# Mutations in a minibinder directed at ribosomal protein uL24

A histidine just ahead of a short helix was the most distinctive residue of the site, which also held several arginines and lysines. The target was large ribosomal subunit protein uL24 from Xylella fastidiosa, and the binder was a helical protein of 92 residues. All structures and binding outcomes described here came from computation, not measurement.

Target sequence: MASRIKKGDQVIVIAGKDKGKQGEIIRIDGHRVVVSNVNFVKRHTKPNPQRGISGGLIDREAPIHVSNIKILNPMTGKGDRVGFKILGDGCKLRIFRSTGEVIGA

Starting binder sequence: GSGEEEEALVEYYAAYTYEQARYAMEQGRDKAFTNPKAMEALLERMEEIVEDLEEMIEDEPENYSEEYREEFRAFKALYERQKALFEARQAQ

In silico complex, binder last:
């Protein structure tokens, strides 16, 4: 999972109730990902004054299936697939398949 | 017209999640079972899911439990069975 998509990647939701939303991958857990501002659910959270947590029902992003997202290609504004470019020293770079541009910097 | 309705069906099923597609095919009661254009669209979405997950699992097999890989194989088999049934019905 980590080699095709990574924490911090910009993605677009292509399926489900949040289709069309864009966000950053916060966490990856196997076939599930948590994306910023996507799939909010309410959680009963116990108060923890030492950490400043007052408790109650708090909205939190919940995991979604990895097939519900695509990496966001900033050149096209659309969801894309991840490809790889192998450098002369054997290192892999992630690329956008539609344009060939390197993902990230 | 029928072109706009067909496009809406494609967009509707293109937004199906893994869970929605699995449930629809397992229960056999989705509108796709009575509308060939809807079934074609659902099958296309399932094909996309299968292709994407196959790539991810093949590249990083250690990130997927054996239980999940078995679950995925069942999903792929469900897709293949439903595709074959659909194609057989269209050939009649």
């Amino acid at each position: 999972m980590a080699s095709r998509i990574k924490k911090g990647d910009q993605v677009i939701v292509i399926a489900g109730k949040d289709k069309g939303k864009q966000g950053e991958i916060i966490r990856i857990d196997g076939h599930r990902v948590v994306v910023s501002n996507v799939n909010f659910v309410k959680r009963h959270t116990k108060p923890n004054p030492q950490r400043g947590i007052s408790g109650g029902l708090i909205d939190r992003e919940a995991p979604i299936h990895v097939s519900n997202i695509k990496i966001l290609n900033p050149m096209t504004g659309k969801g894309d697939r991840v490809g790889f470019k192998i450098l002369g020293d054997g290192c892999k770079l992630r690329i956008f398949r539609s344009t060939g541009e390197v993902i990230g910097a | 017209g029928s072109g706009e309705e067909e496009e809406a069906l494609v967009e509707y099923y293109a937004a199906y999640t893994y869970e929605q597609a699995r449930y629809a095919m397992e229960q056999g009661r989705d509108k796709a079972f009575t509308n060939p254009k809807a079934m074609e669209a659902l099958l296309e979405r399932m094909e996309e899911i299968v292709e994407d997950l196959e790539e991810m699992i093949e590249d990083e097999p250690e990130n997927y439990s054996e239980e999940y890989r078995e679950e995925f194989r069942a999903f792929k088999a469900l897709y293949e069975r439903q595709k074959a049934l659909f194609e057989a019905r269209q050939a009649q």

In the starting model, binder helix 3 ran past target Ser67, Val66 and that histidine, His65, while its acidic side chains paired with target Arg4, Lys70, Arg81 and Arg97. Mutations refer to the binder, and each design was compared with the baseline, the best sequence up to that point.

## Design 1

The combination p.Tyr16Met + p.Arg45Trp + p.Asn63Met was predicted to be severely damaging. No reliable binding arrangement emerged. Binder Arg45, in helix 3, had donated a hydrogen bond to the backbone of target Ser67, whereas loop residues Tyr16 and Asn63 had only grazed the target. A rigid indole probably could not replace arginine's long, flexible donor, although that mutation was not tested alone.

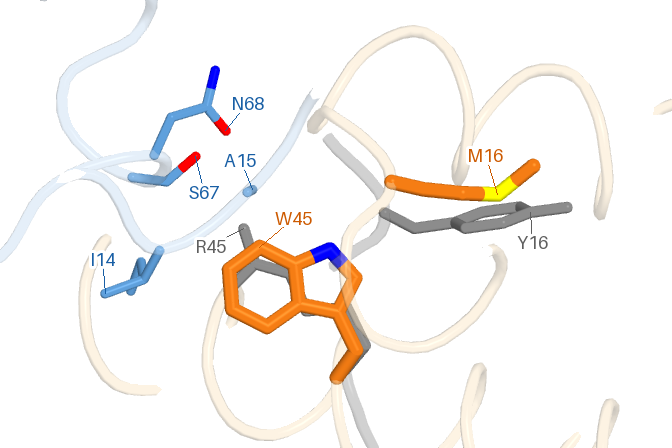
Binder p.Arg45Trp and p.Tyr16Met near target Ile14, Ala15, Ser67 and Asn68, with old side chains gray, new ones orange and target residues blue. Dashes in these pictures mark polar contacts in a single prediction; the text follows the consensus of the predictions, so the two can differ.

## Design 2

Introducing p.Glu11Arg + p.Tyr16Phe + p.Tyr18Phe was expected to hurt. Binder Phe18, in helix 2, still lay against target His65, and Phe16 brushed target Ala15 as the tyrosine had. In helix 1, binder Arg11 lost the glutamate's faint contact with target Lys19. Added positive charge may have suited this basic target poorly, but the contacts offered little explanation.

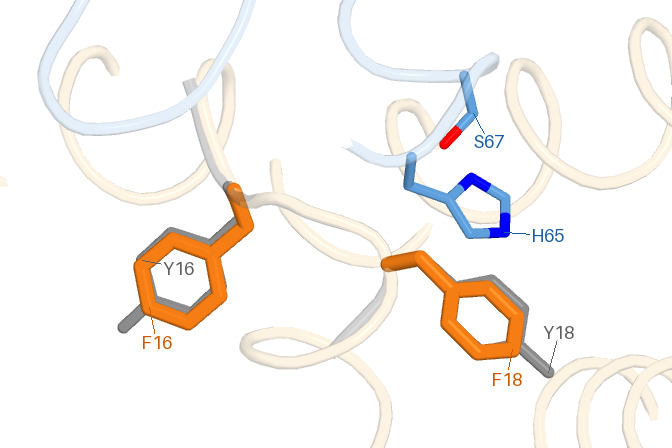
Binder p.Tyr18Phe and p.Tyr16Phe with target His65 and Ser67.

## Design 3

For p.Glu48Arg + p.Ile49Lys + p.Tyr68Val, the predicted effect was highly damaging. The binder could no longer be placed with confidence. In helix 3, Glu48 had formed a salt bridge with target Lys70, and Ile49 had rested on target Ser67. Binder Tyr68, in helix 4, had contacted target His31 and hydrogen-bonded to His65. New positive charges near the target lysine were a plausible cause.

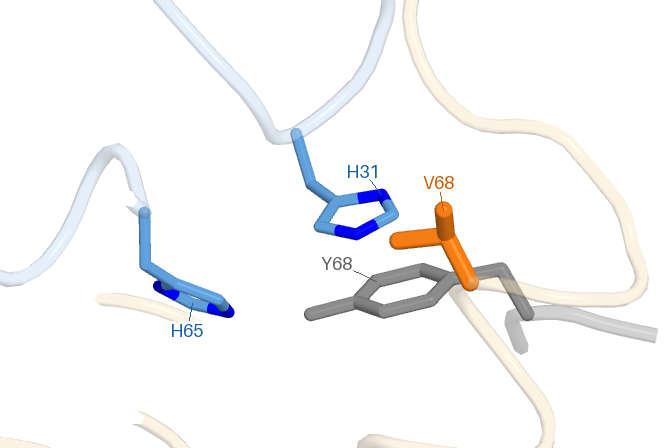
Binder p.Tyr68Val laid onto the baseline pose, with target His31 and His65.

## Design 4

Together, p.Ala15Leu + p.Glu55Ile + p.Glu60Lys were expected to hurt greatly. The model gave no dependable complex. Binder Ala15, in helix 1, had sat against target Lys19 and made a backbone hydrogen bond with Gly16. Binder Glu55, in helix 3, had paired with target Arg81 and Arg97, and loop residue Glu60 had hydrogen-bonded to target Ser3. Removing these carboxylates probably weakened the electrostatic match.

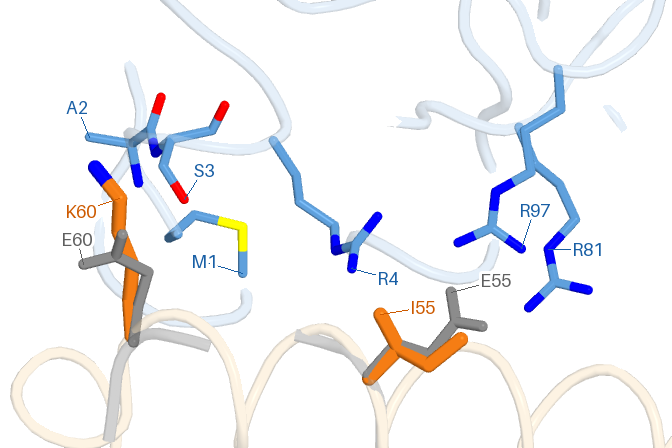
Binder p.Glu55Ile and p.Glu60Lys laid onto the baseline pose, with target Ser3, Arg4, Arg81 and Arg97.

## Design 5

The pair p.Thr17Ser + p.Gln20Glu was predicted to be damaging. Binder Thr17, in a loop, had nestled against target Ala15 and Asn68, which the smaller serine only skimmed. Binder Glu20, in helix 2, just reached target Gly16. Binder residues 18 and 19 gained hydrogen bonds to target Asn68, but binder Asp52 lost its salt bridge to target Lys70, and binder Tyr68 its bond to His65. These mixed changes identified no clear cause.

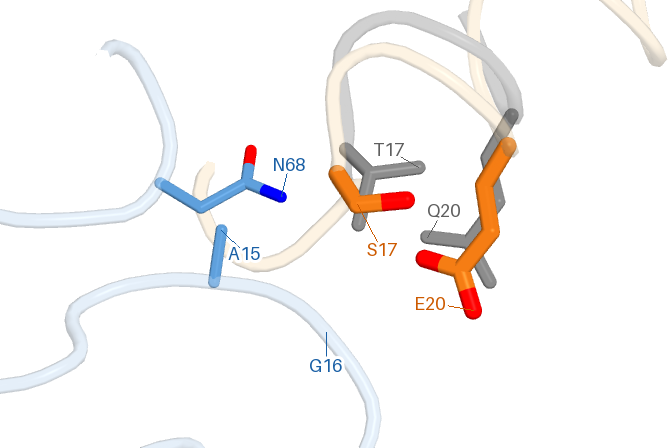
Binder p.Thr17Ser and p.Gln20Glu with target Ala15, Gly16 and Asn68.

## Design 6

Severe damage was predicted for p.Glu19Thr + p.Glu60Ile. The binder's position became uncertain. Its Glu19, in helix 2, had formed a salt bridge with target Arg32, which a short, neutral threonine could not supply. Likewise, an isoleucine side chain could not accept the hydrogen bond that binder Glu60 had received from target Ser3. Either loss could have contributed.

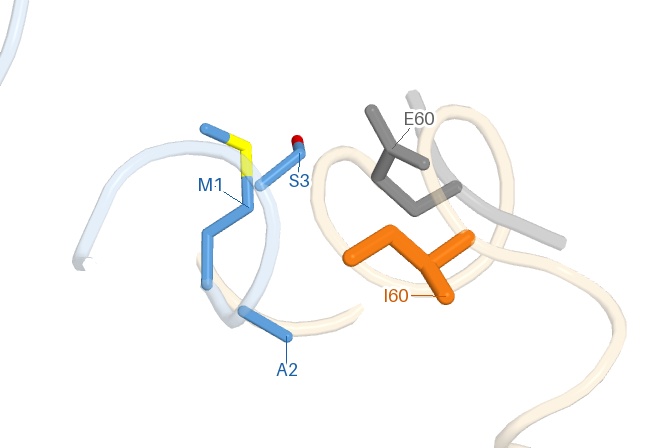
Binder p.Glu60Ile with target Met1, Ala2 and Ser3.

## Design 7

The set p.Glu11Asp + p.Glu55Arg + p.Tyr68Phe was expected to hurt badly. Binder Arg55 put a positive charge beside target Arg81 and Arg97, the former partners of Glu55, so repulsion was the likeliest explanation. Binder Phe68 stayed against target His31 but lacked the hydroxyl that had bonded to His65. Binder Asp11 made no lasting contact, and Asp52 lost its pairing with target Lys70.

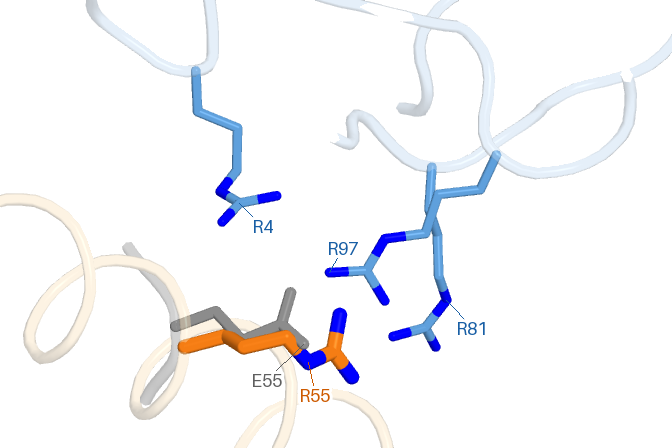
Binder p.Glu55Arg with target Arg4, Arg81 and Arg97.

## Design 8

With p.Asp59Lys + p.Glu60Ser + p.Tyr68Gln, the predicted result was damaging. Binder Lys59, in helix 3, lay against target Ser3 in place of the aspartate's salt bridge with Arg4. Binder Ser60 lost contact, and Gln68 scarcely reached target His31. The binder shifted, its Ala15 leaving target Gly16 and Lys19, which suggested that local losses had disturbed the far end of the interface.

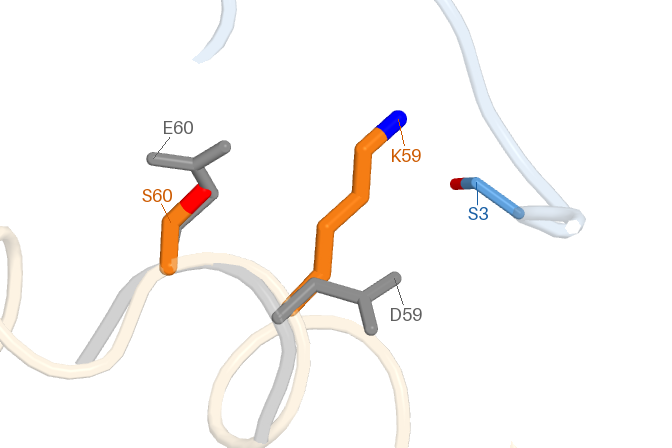
Binder p.Asp59Lys and p.Glu60Ser near target Ser3, with the old binder laid onto the new pose.

## Design 9

Combining p.Arg45His + p.Glu60Phe + p.Asn63Ser was predicted to be strongly damaging. The shorter binder His45 lost the hydrogen bond to the backbone of target Ser67. Binder Phe60 exchanged a hydrogen bond for packing against target Ser3, Ile5 and Ile28, while Ser63 remained marginal beside target Gly30. This packing, even with new salt bridges to target Arg4 and Arg81, apparently did not offset the lost hydrogen bonds.

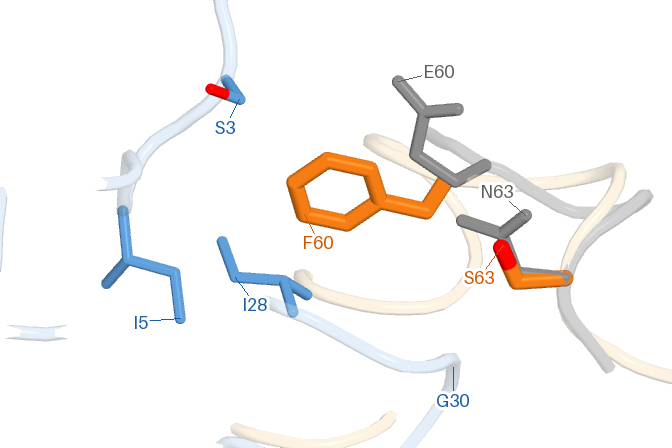
Binder p.Glu60Phe and p.Asn63Ser with target Ser3, Ile5, Ile28 and Gly30, the old binder laid onto the new pose.

## Design 10

The mutations p.Glu7Ala + p.Tyr68Asp were predicted to be advantageous. Binder position 7, in helix 1, had no stable contact before or after. Binder Asp68 only grazed target Gly30 and His31, giving up the tyrosine's bond to His65. Elsewhere, binder Leu53 settled against target His31 and binder Glu71 paired with target Arg32, although the Asp52 bridge to target Lys70 disappeared. A small acidic residue may have let helix 4 fit this basic region better. Both mutations entered the baseline.

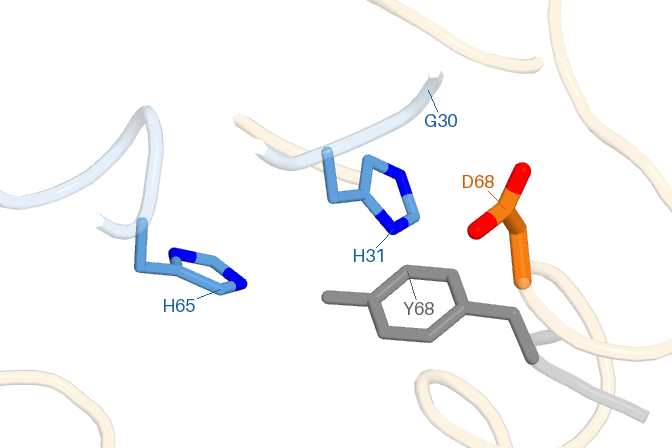
Binder p.Tyr68Asp with target Gly30, His31 and His65.

## Design 11

On the new baseline, p.Glu60Gln + p.Asn63His + p.Asp68Ser was expected to hurt. Binder Gln60 kept a hydrogen bond to target Ser3 but lost those that Glu60 had made to the backbone of Ser3 and Arg4. Binder His63 and Ser68 stayed peripheral, near target Gly30. The loss of negative charge at positions 60 and 68 may have mattered, since carboxylates accept hydrogen bonds strongly and complement a basic surface.

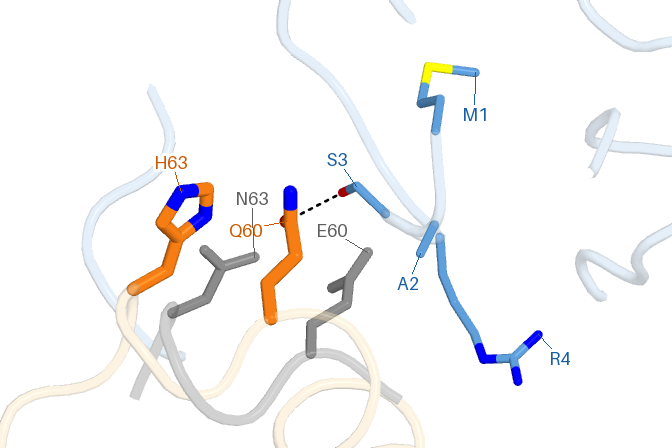
Binder p.Glu60Gln and p.Asn63His with target Met1, Ala2, Ser3 and Arg4.

## Design 12

The trio p.Thr17Ser + p.Ala21Val + p.Glu60Asp was expected to help. Binder Asp60 retained the charge and a hydrogen bond to target Ser3, though not the backbone bonds. Ser17 again touched the target only lightly, and Val21, in helix 2, made no stable contact. Binder Glu19 and Arg45 gained hydrogen bonds to target Asn68, perhaps outweighing the approach of binder Arg22 to target Arg32. No mutation could be credited alone, and all three were carried forward.

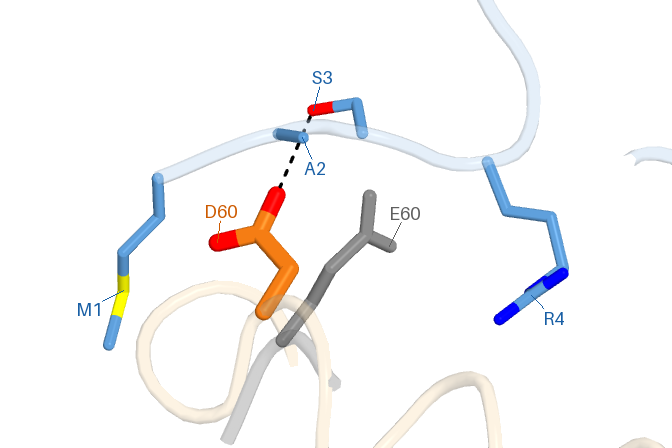
Binder p.Glu60Asp with target Met1, Ala2, Ser3 and Arg4.

## Design 13

Adding p.Glu19Leu + p.Glu55Arg + p.Asp59Trp was predicted to be very damaging. Binder Leu19 lost the hydrogen bond to target Asn68. Arg55 replaced salt bridges to target Arg4, Arg81 and Arg97 with like-charge proximity to Arg81 and Arg97. Binder Trp59 lay against target Arg4, Phe84 and Lys92, but gave up the salt bridge to Arg4. As in design 7, charge reversal at position 55 was a likely contributor.

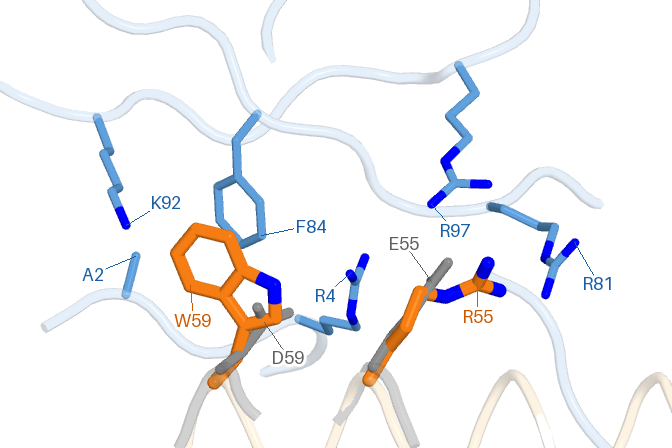
Binder p.Glu55Arg and p.Asp59Trp with target Arg4, Arg81, Phe84, Lys92 and Arg97.

## Design 14

The changes p.Gln20Glu + p.Arg29Lys + p.Thr34Gly were predicted to be tolerated, with essentially no net effect. Binder residue 20 brushed target Gly16 as either amide or acid, and loop positions 29 and 34 made no stable contact in either form. Their marginal role at the interface probably explained the result. The baseline was unchanged.

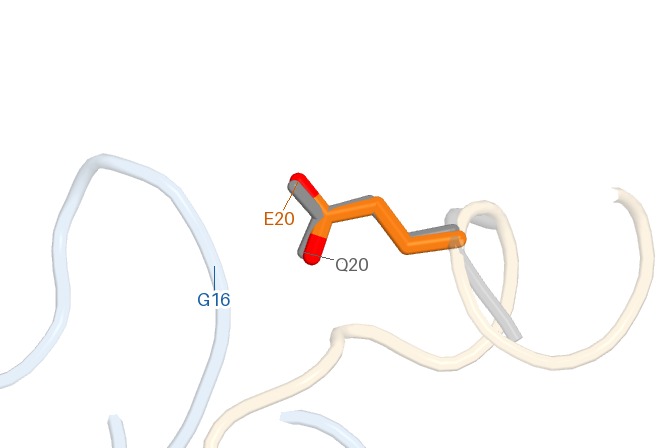
Binder p.Gln20Glu with target Gly16.

## Design 15

An advantageous effect was predicted for p.Asp52Thr + p.Met56Asn + p.Asp59Ser, all in helix 3. Binder Thr52 gave up a salt bridge with target Arg81, and Asn56 only skimmed target Val66, on which methionine had rested. Binder Ser59 traded its salt bridge with target Arg4 for a hydrogen bond to the Ala2 backbone and close contact with Arg4 and Phe84. Binder Glu55 now lay against target Arg4 without a salt bridge, and binder Asp68 gained a backbone hydrogen bond with target His31. A closer fit may have outweighed the lost ion pairs. This design became the baseline.

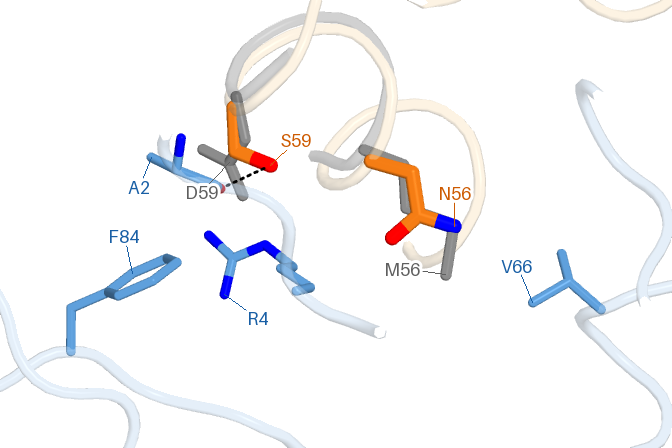
Binder p.Asp59Ser and p.Met56Asn with target Ala2, Arg4, Val66 and Phe84.

## Design 16

The mutations p.Ile49Tyr + p.Glu55Trp + p.Asp68Asn were expected to hurt severely. No trustworthy placement was found. Binder Ile49 had fitted against target Ser67, Glu55 had engaged target Arg4, Arg81 and Arg97, and Asp68 had bonded to target His31. Bulky aromatic rings may have crowded helix 3, while the design also lost negative charge.

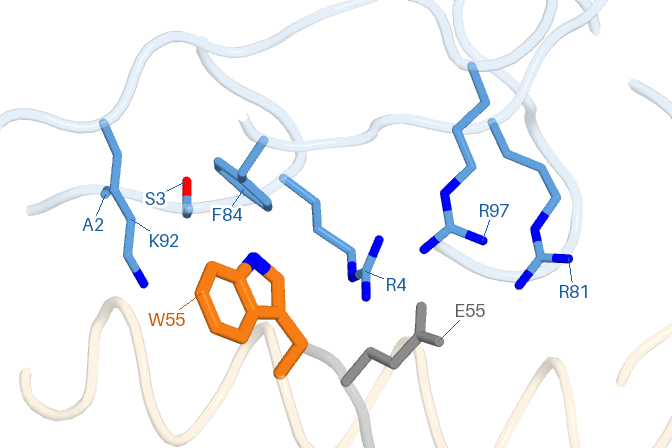
Binder p.Glu55Trp with target Arg4, Arg81, Phe84 and Arg97.

## Design 17

The combination p.Glu51Arg + p.Leu53Met + p.Glu71His was predicted to be tolerated, leaving the outcome about level. In helix 3, binder Met53 preserved leucine's packing against target His31 and His65, while Arg51 brought like charge near target Arg81. Binder His71, in helix 4, lost the salt bridge to target Arg32, and binder Glu55 lost that to Arg97. New packing by binder Ser17 on target Ala15 and binder Thr52 on target Ser67 may have compensated. The baseline was retained.

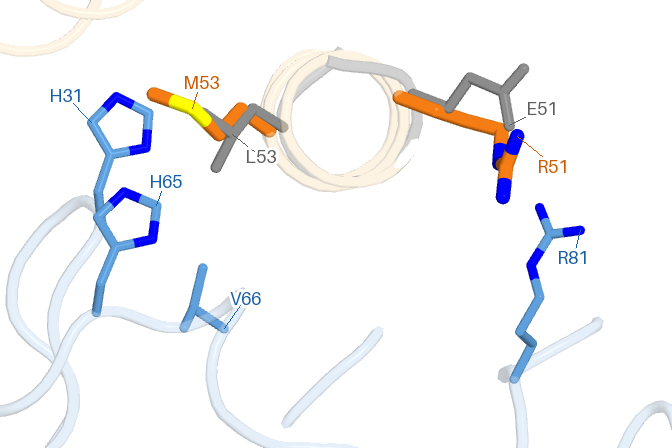
Binder p.Leu53Met and p.Glu51Arg with target His31, His65, Val66 and Arg81.

## Final design and preferences of the site

Design 15 was the best overall, with a confidently modelled interface and a large predicted advantage over the start. It carried p.Glu7Ala + p.Thr17Ser + p.Ala21Val + p.Asp52Thr + p.Met56Asn + p.Asp59Ser + p.Glu60Asp + p.Tyr68Asp.

Final binder sequence: GSGEEEAALVEYYAAYSYEQVRYAMEQGRDKAFTNPKAMEALLERMEEIVETLEENIESDPENYSEEDREEFRAFKALYERQKALFEARQAQ

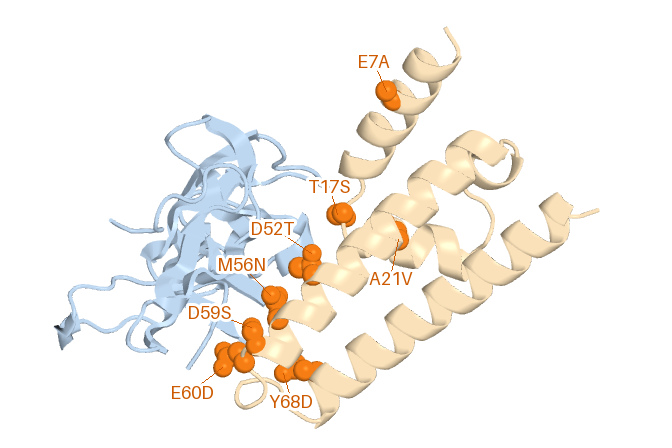
The final complex, with the target pale blue, the binder pale orange and side chains that differ from the start as orange spheres.

Because mutations came in groups, the preferences at individual positions remained inferences. The predictions favored acidic binder residues at position 55, facing target Arg81 and Arg97, and at position 60, beside target Ser3. Every design that removed either charge fared worse. They also favored keeping binder Glu48 opposite target Lys70, Glu19 near target Asn68, and Arg45 as a donor to the backbone of target Ser67.

For packing, the predictions favored binder Ala15 against target Lys19, Tyr18 against target His65, Ile49 against target Ser67, and leucine or methionine at position 53 against target His31 and His65. Small polar residues suited the edges: binder Ser59 by target Ala2 and Phe84, and binder Asp68 by target His31. Not every salt bridge was needed, as those of binder positions 52, 59 and 71 proved dispensable in combination with other changes. The predictions argued for avoiding positive charge at binder positions 48, 55 and 60, and hydrophobic or bulky replacements at 19, 45, 55 and 60, even where these offered additional packing.